Substitutions in a nanobody designed against Protein DPCD

The target was Protein DPCD from Cacopsylla melanoneura: MTLSSDWLSLLEKAEKAAILEDDVTLKVHYKFEDGREMAEEYDVRTKQLTRRAWRNKSNIHKDPNHWETELGEEIPSSTANVFTSMMRESSNSPYVIKKMEKEFIEWRIRNLSYALDNYMLDFNEEDNLKISTKNKKYYKVLPLLELHRLNLKPDKKLLSYKHEFNSLIIRYRKPTELIRMESKVYEMVRGLKMVNNKQDLPCKPS

Starting nanobody (both chains numbered sequentially): DVQLQASGGGSVQAGGSLRLSCVASQNISDLALIGWYRQVPGSQRERVALIFSDNGLYAGSVEGRFTISRDNAKNSIYLQMNNLKPEDSAVYYCRALANGFYWGQGTQVTVSS

Predicted complex (target, then binder):
Amino acid sequence: MTLSSDWLSLLEKAEKAAILEDDVTLKVHYKFEDGREMAEEYDVRTKQLTRRAWRNKSNIHKDPNHWETELGEEIPSSTANVFTSMMRESSNSPYVIKKMEKEFIEWRIRNLSYALDNYMLDFNEEDNLKISTKNKKYYKVLPLLELHRLNLKPDKKLLSYKHEFNSLIIRYRKPTELIRMESKVYEMVRGLKMVNNKQDLPCKPS
Amino acid sequence: DVQLQASGGGSVQAGGSLRLSCVASQNISDLALIGWYRQVPGSQRERVALIFSDNGLYAGSVEGRFTISRDNAKNSIYLQMNNLKPEDSAVYYCRALANGFYWGQGTQVTVSS
């Protein structure tokens, strides 16, 4: 689902709670008017979003710890999510990790051994990143959520990729509009009233 | 590099008060966070209080007794310590986060029974 140019407005309207964990991790929880929830983590030193996940209201009764990862390490918060993750790792099949960097969006497709010249990267009719191989043994569509939220068209000149250590590494350089939006979002969340939680103490066991 | 100069330590009786000061070498409004930590010999440094944006965050053991504040014009933060207890005795350090963590020199606080 593509969000309009109102991404910042959507985040501003959400009910929000924030905590600074271990003096470096800003955790922000959003509850939207439609009942969806979003959890984000920021590294306050770099100001970079490091994790984002979603929870739908319709699924909370069946598994209240079920979170769908958009970015960062997967959160094993549900039986379904744990089972799916275990099957991916045990099968040695390709899987994707999405990471934000300061100037680019990065996807790493691990367990993907074909030589670099086998990969074909393009954008499909829905303006998402399509990865395929000349031998037709691999096909993946990666959503460009950041661009869709800003109503931006993808530009192939901003796309690059390489293959290292059994992984296809794909990078998309952030357009100026995205960098500006990320800065505005960080300033908003940085200004939130923080929960003064005892779990922020340096001696906590976990 | 951020240089931090802490001062204001000393000896007091239990129930007394002290005020620590820390002066930064650069504009403290540009820092990601800044605050106070303390260390008892043989232990790791622990957070006492810090400022993040407009939030003051405190360890549970000092909440309600200690108050952190800042004066941007003097590039300084302060820790007002009231109702001091012997377990508050420690070396107190100022710490800032910019591109990395920076520590000031410690100042000794001693609270006698």
């Amino acid at each position: 689902m593509t969000l309009s140019s109102d991404w910042l407005s959507l985040l501003e309207k959400a009910e929000k709670a924030a905590i600074l964990e271990d003096d470096v991790t800003l955790k922000v929880h959003y509850k939207f008017e439609d009942g969806r929830e979003m959890a984000e983590e920021y590294d306050v030193r770099t100001k970079q979003l490091t994790r984002r996940a979603w929870r739908n209201k319709s699924n909370i009764h069946k598994d209240p710890n079920h979170w769908e990862t958009e970015l960062g390490e997967e959160i094993p918060s549900s039986t379904a999510n744990v089972f799916t993750s275990m099957m991916r790792e045990s099968s040695n099949s390709p899987y994707v990790i999405k990471k934000m960097e300061k100037e680019f969006i990065e996807w790493r497709i691990r367990n993907l051994s074909y030589a670099l010249d086998n990969y074909m990267l393009d954008f499909n009719e829905e303006d998402n990143l399509k990865i395929s191989t000349k031998n037709k043994k691999y096909y993946k569509v990666l959503p460009l959520l950041e661009l869709h939220r800003l109503n931006l068209k993808p530009d192939k000149k901003l796309l690059s990729y390489k293959h290292e250590f059994n992984s296809l590494i794909i990078r998309y350089r952030k357009p100026t509009e995205l960098i500006r939006m990320e800065s505005k979002v960080y300033e908003m969340v940085r200004g939130l009233k923080m929960v003064n939680n005892k779990q922020d103490l340096p001696c906590k066991p976990s | 590099d951020v240089q931090l100069q802490a001062s204001g330590g000393g000896s007091v009786q239990a129930g007394g008060s002290l005020r620590l000061s820390c002066v930064a070498s650069q504009n403290i409004s540009d820092l990601a966070l800044i605050g106070w930590y303390r260390q008892v010999p043989g232990s790791q440094r622990e957070r006492v209080a810090l400022i993040f944006s407009d939030n003051g965050l405190y360890a549970g053991s000092v909440e309600g007794r200690f108050t952190i504040s800042r004066d941007n014009a003097k590039n300084s933060i302060y820790l007002q310590m009231n109702n001091l207890k012997p377990e508050d005795s420690a070396v107190y350090y100022c710490r800032a986060l910019a591109n990395g963590f920076y520590w000031g020199q410690g100042t000794q606080v001693t609270v006698s029974s």

All structures and effects on binding were predicted computationally, and none was measured.

1. The first round combined S53T (CDR2) with L97P (CDR3) and was predicted to destabilize the complex severely. No reliable binding arrangement emerged. The binder's Ser53 had packed against target Arg190 and hydrogen-bonded to its backbone, while Leu97 had rested on target Arg45. Branching at 53 or proline's backbone constraint could have been responsible.

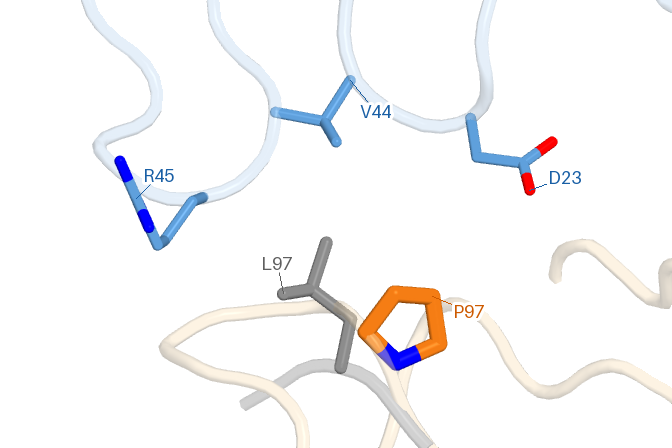
L97P overlaid on the parent's pose near target Asp23, Val44 and Arg45, with the old side chain gray, the new one orange and target residues blue. Throughout, dashed lines are the polar contacts of just the one model drawn; only those that persist from model to model count as bonds in the text.

2. F52W and L57V, both in CDR2, left predicted stability essentially unchanged. The pose shifted. Trp52 gave up Phe52's packing on target Leu20 and Val44 but hydrogen-bonded to the Arg190 and Leu192 backbones, and binder residue 57 moved from target Leu20 to Met194. Gains in CDR1 apparently helped offset losses at binder Ser53 and Asn55. The parent was kept.

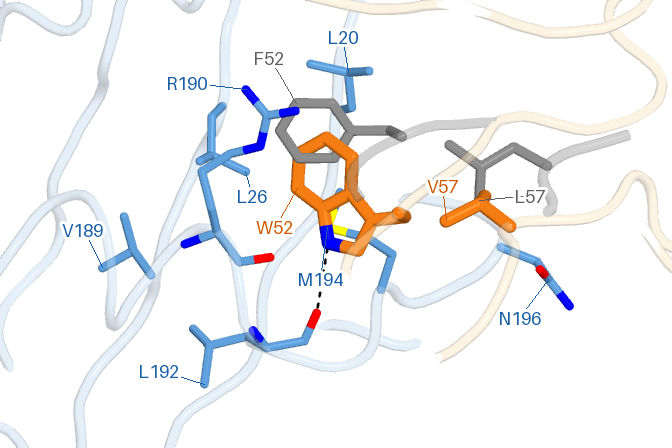
F52W and L57V with target Leu20, Leu26, Arg190, Leu192 and Met194.

3. G56S (CDR2) and G100T (CDR3) were predicted to stabilize the complex, and this variant became the parent. Neither position touched the target consistently, before or after. Binder Leu97 gained packing on target Val44 and binder Phe101 on target Arg45, while binder Leu33 lost its packing on target Asp23. Replacing flexible glycines may have steadied the loops.

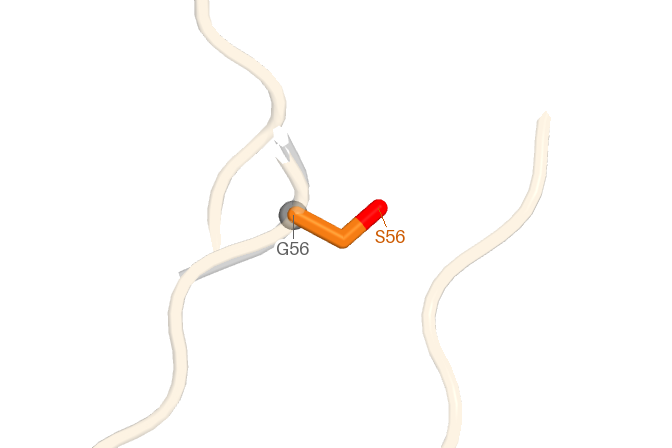
G56S, with no target residue near enough to draw.

4. Predicted stabilization followed L33V (CDR1), D54T (CDR2) and A98K (CDR3), and all were carried forward. Their own contacts were marginal: Val33 grazed target Leu20, Asp23 and Val44, Thr54 brushed target Gly191, and Lys98 brushed target Arg45. Binder Ala32 now packed on target Val44, possibly given room by the smaller valine, while the previous round's new CDR3 contacts disappeared.

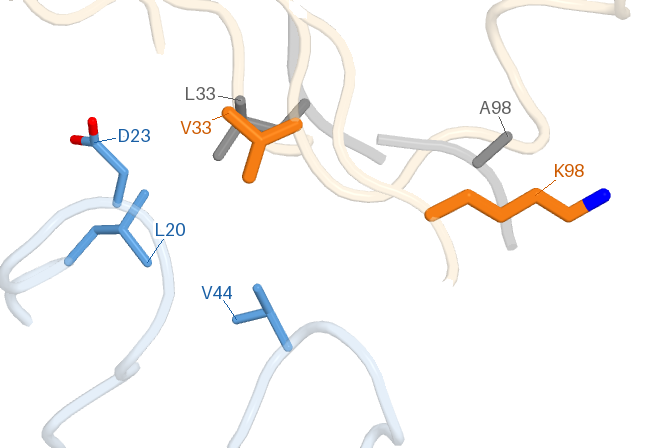
L33V and A98K with target Leu20, Asp23 and Val44.

5. F52R and L57Q, with F101Y in CDR3, were predicted to destabilize the complex greatly. No dependable pose remained. Phe52 had lain against target Leu20, Leu26, Val44, Arg190 and Met194, Leu57 against Leu20 and Met194, and Phe101 against Val24. Charged or more polar replacements probably suited these largely hydrophobic surfaces poorly.

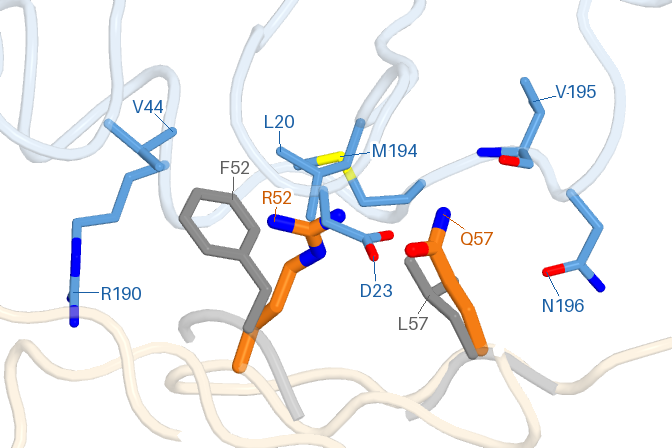
F52R and L57Q overlaid on the parent's pose near target Leu20, Val44, Arg190 and Met194.

6. With A32R, N55F and L57F, the prediction was strong destabilization. The nanobody could not be placed reliably. Asn55 in CDR2 had hydrogen-bonded to the backbone of target Leu192 and Met194, which a phenylalanine side chain cannot do. Added bulk may also have crowded target Val44 at binder position 32, and target Leu20 and Met194 at position 57.

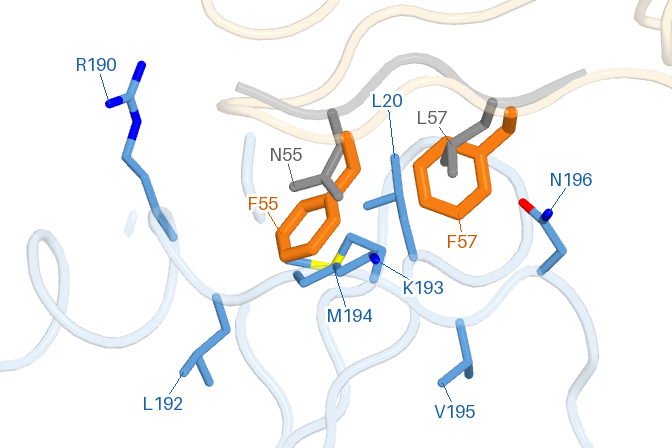
N55F and L57F overlaid on the parent's pose near target Leu20, Leu192, Lys193 and Met194.

7. The pair V33M and L97R was predicted to destabilize the complex markedly. Met33 packed on target Asp23, and Arg97 retained leucine's contact with target Arg45. However, binder Ala32 lost target Val44, and binder Leu50 lost target Asp23. The longer side chains may have displaced neighboring contacts, and the facing arginines may have repelled each other.

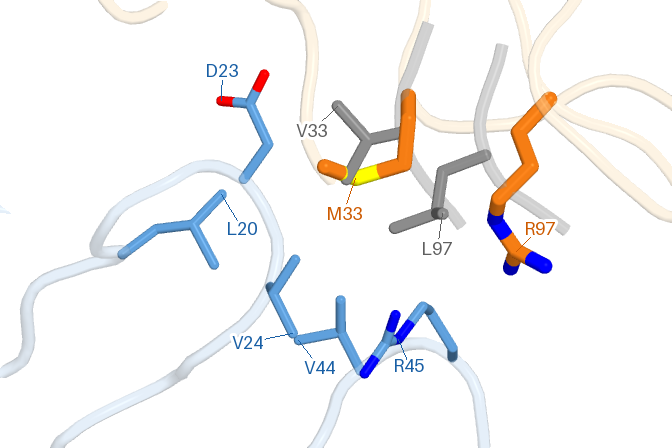
V33M and L97R with target Asp23, Val24, Val44 and Arg45.

8. A large predicted destabilization accompanied the CDR2 substitutions L50Y and F52L. The resulting pose was uncertain. Tyrosine may have been too large where Leu50 had met target Asp23, and leucine too small to cover the target patch around Leu20, Leu26 and Met194 as Phe52 had.

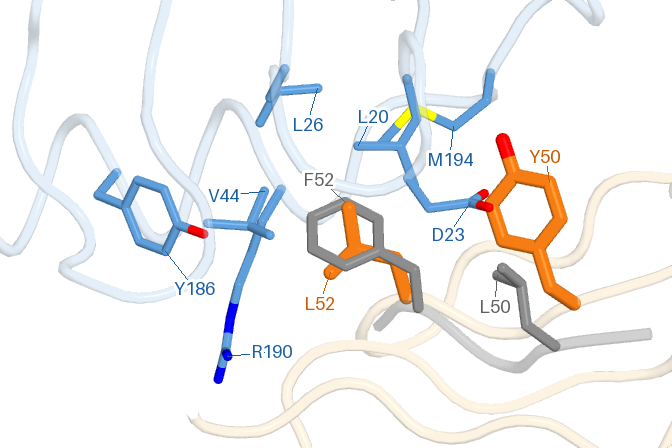
F52L and L50Y with target Leu20, Asp23, Leu26, Val44 and Met194.

9. S29L and V33N, both in CDR1, were predicted to stabilize the complex and gave the next parent. Binder position 29 still made no consistent contact. Where Val33 had only grazed the target, Asn33 hydrogen-bonded to the backbone of target Asp23. This bond plausibly outweighed binder Phe52's lost packing on target Arg190, although V33N was not tested alone.

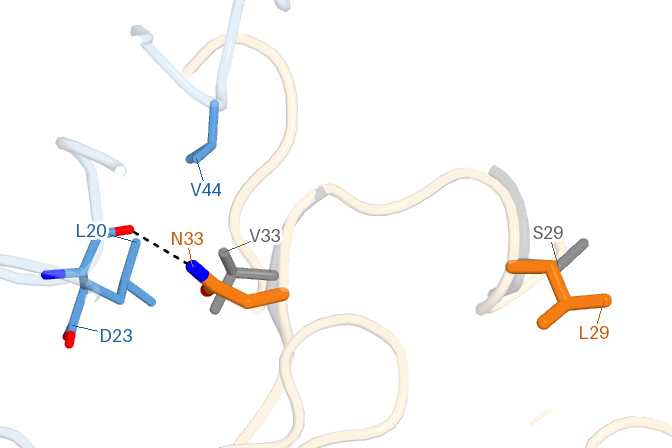
V33N and S29L with target Leu20, Asp23 and Val44.

10. Introducing S53D and L97E sharply destabilized the predicted complex. No credible pose was found, although both acids replaced residues beside target arginines. Ser53's bond had been to the backbone of target Arg190, and Leu97 had packed on target Val24 and Arg45, so close fit may have mattered more than complementary charge.

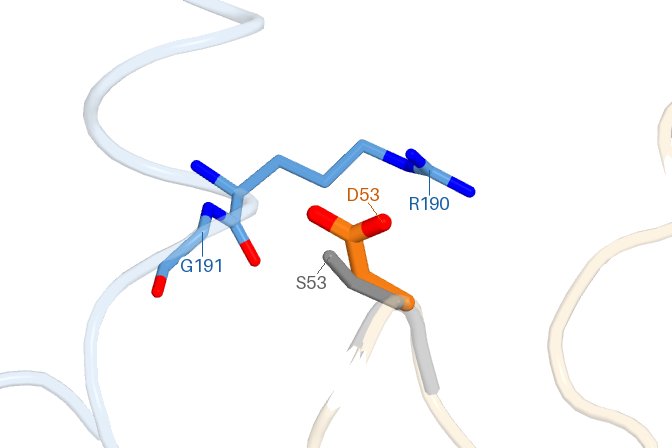
S53D overlaid on the parent's pose near target Arg190 and Gly191.

11. T54I together with L97W was predicted to destabilize the complex substantially. Ile54 packed on target Gly191, which threonine had only brushed. Trp97 packed on target Arg45 and hydrogen-bonded to its backbone but lost Val24, and binder Ala32 lost target Val44. Other packing was gained, so the contacts did not readily explain the size of the decline.

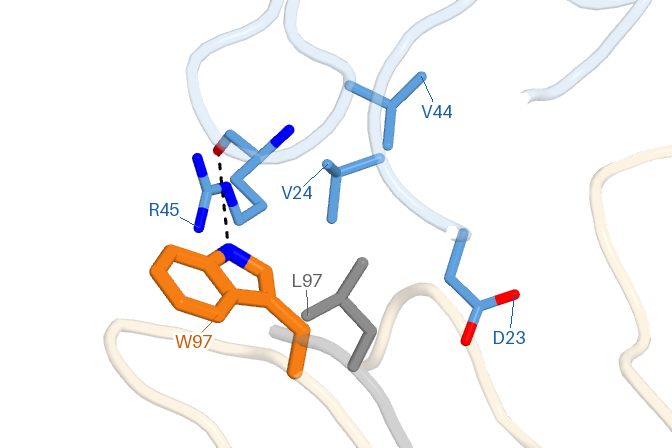
L97W with target Asp23, Val24, Val44 and Arg45.

12. For L50F, S53N and L97Y, the predicted destabilization was severe. No trustworthy pose was obtained. Each substitution enlarged a side chain already touching the target, at Asp23, Arg190 and Val24/Arg45 respectively, suggesting crowding. Because binder Ser53 was only ever replaced alongside Leu97, its own contribution remained unresolved.

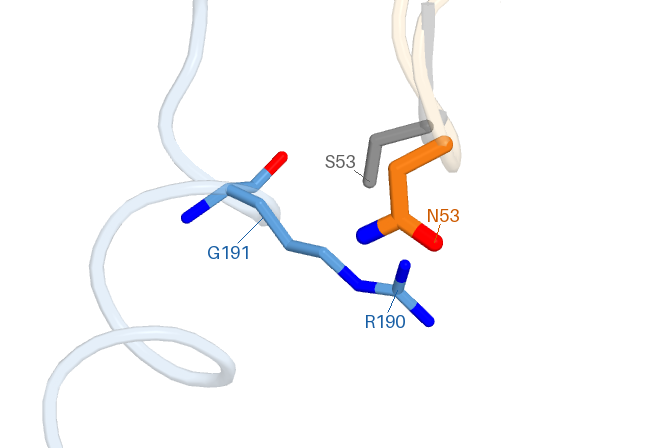
S53N with target Arg190 and Gly191.

13. F52M, A59W (CDR2) and R95H (CDR3) were together predicted to destabilize the complex heavily. The binding arrangement was unresolved. Ala59 had made no consistent contact, but Arg95 had formed a salt bridge with target Asp23, which the shorter, mostly neutral histidine was unlikely to preserve. Methionine also removed the ring that had packed around target Leu26.

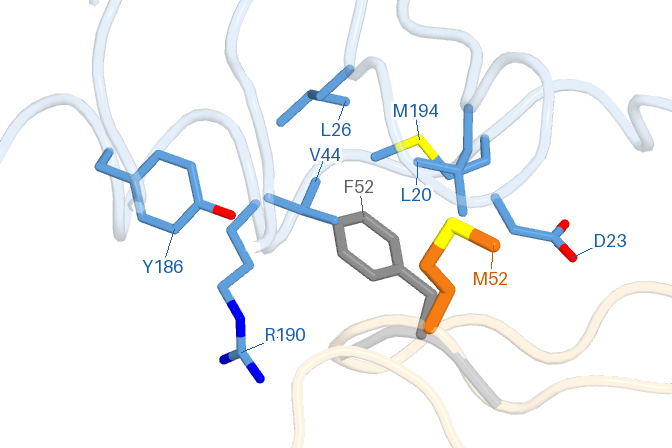
F52M overlaid on the parent's pose near target Leu20, Leu26, Val44 and Met194.

14. Pairing L31P (CDR1) with F52M also brought a large predicted destabilization. Pro31 packed on target Arg190, which leucine had only grazed. Met52 kept target Leu20 and Met194 but lost Leu26 and Val44. Binder Ala32 lost target Val44, and binder Asn33 and Leu50 lost their contacts with target Asp23. Poorer filling at 52 or a reshaped CDR1 could account for this.

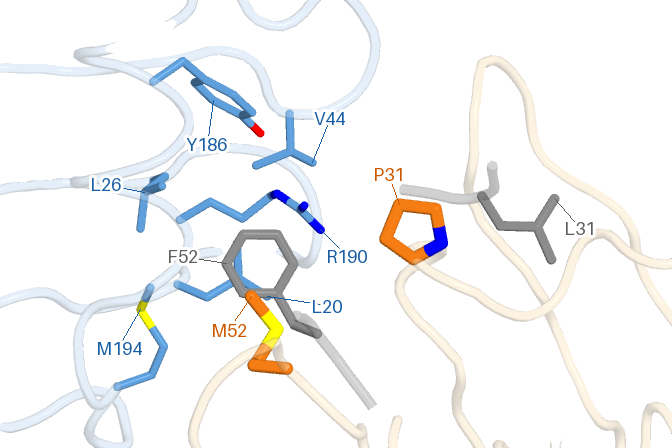
F52M and L31P with target Leu20, Leu26, Val44, Arg190 and Met194.

15. L57V and R95Y were predicted to destabilize the complex considerably. No convincing pose resulted. Leu57 had packed on target Leu20, but valine had been tolerated there in round 2, albeit alongside Trp52. Losing the salt bridge from binder Arg95 to target Asp23 was therefore the likelier cause.

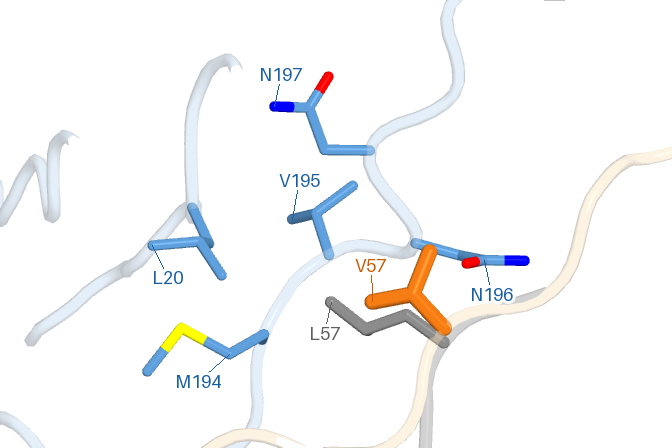
L57V overlaid on the parent's pose near target Leu20, Met194 and Asn196.

The best design came from round 9 and carried S29L, L33N, D54T, G56S, A98K and G100T. Its interface was confidently modelled and predicted to be far more stable than the starting one: DVQLQASGGGSVQAGGSLRLSCVASQNILDLANIGWYRQVPGSQRERVALIFSTNSLYAGSVEGRFTISRDNAKNSIYLQMNNLKPEDSAVYYCRALKNTFYWGQGTQVTVSS

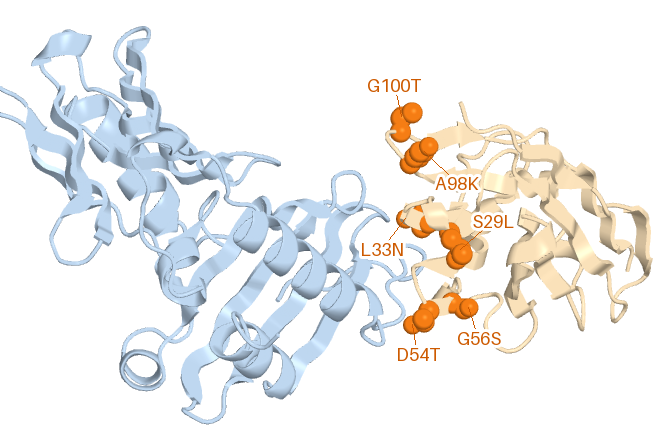
The final complex, with the target pale blue, the binder pale orange and side chains differing from the start as orange spheres.

The predictions favored surrounding target Asp23 with positive charge from binder Arg47 and Arg95, hydrogen bonds from Tyr37 and Asn33, and packing from Leu50. The target's hydrophobic patch of Leu20, Leu26, Val44 and Met194 suited an aromatic residue at binder position 52, flanked by small Ala32 and aliphatic Leu57. Along target Arg190 to Asn196, the favored binder kept compact polar Ser53 and Asn55 for backbone hydrogen bonds, with Glu63 and the Tyr58 backbone bonding to target Asn196. Against target Val24 and Arg45, binder Leu97 was preferred.

Although substitutions were always tested in combination, the predictions argued against losing the aromatic ring at binder position 52 or the charge at 95, enlarging residues 50 and 53, and placing charge, proline or an aromatic ring at 97. The predicted gains came from changing positions with little or no target contact while leaving these anchors intact.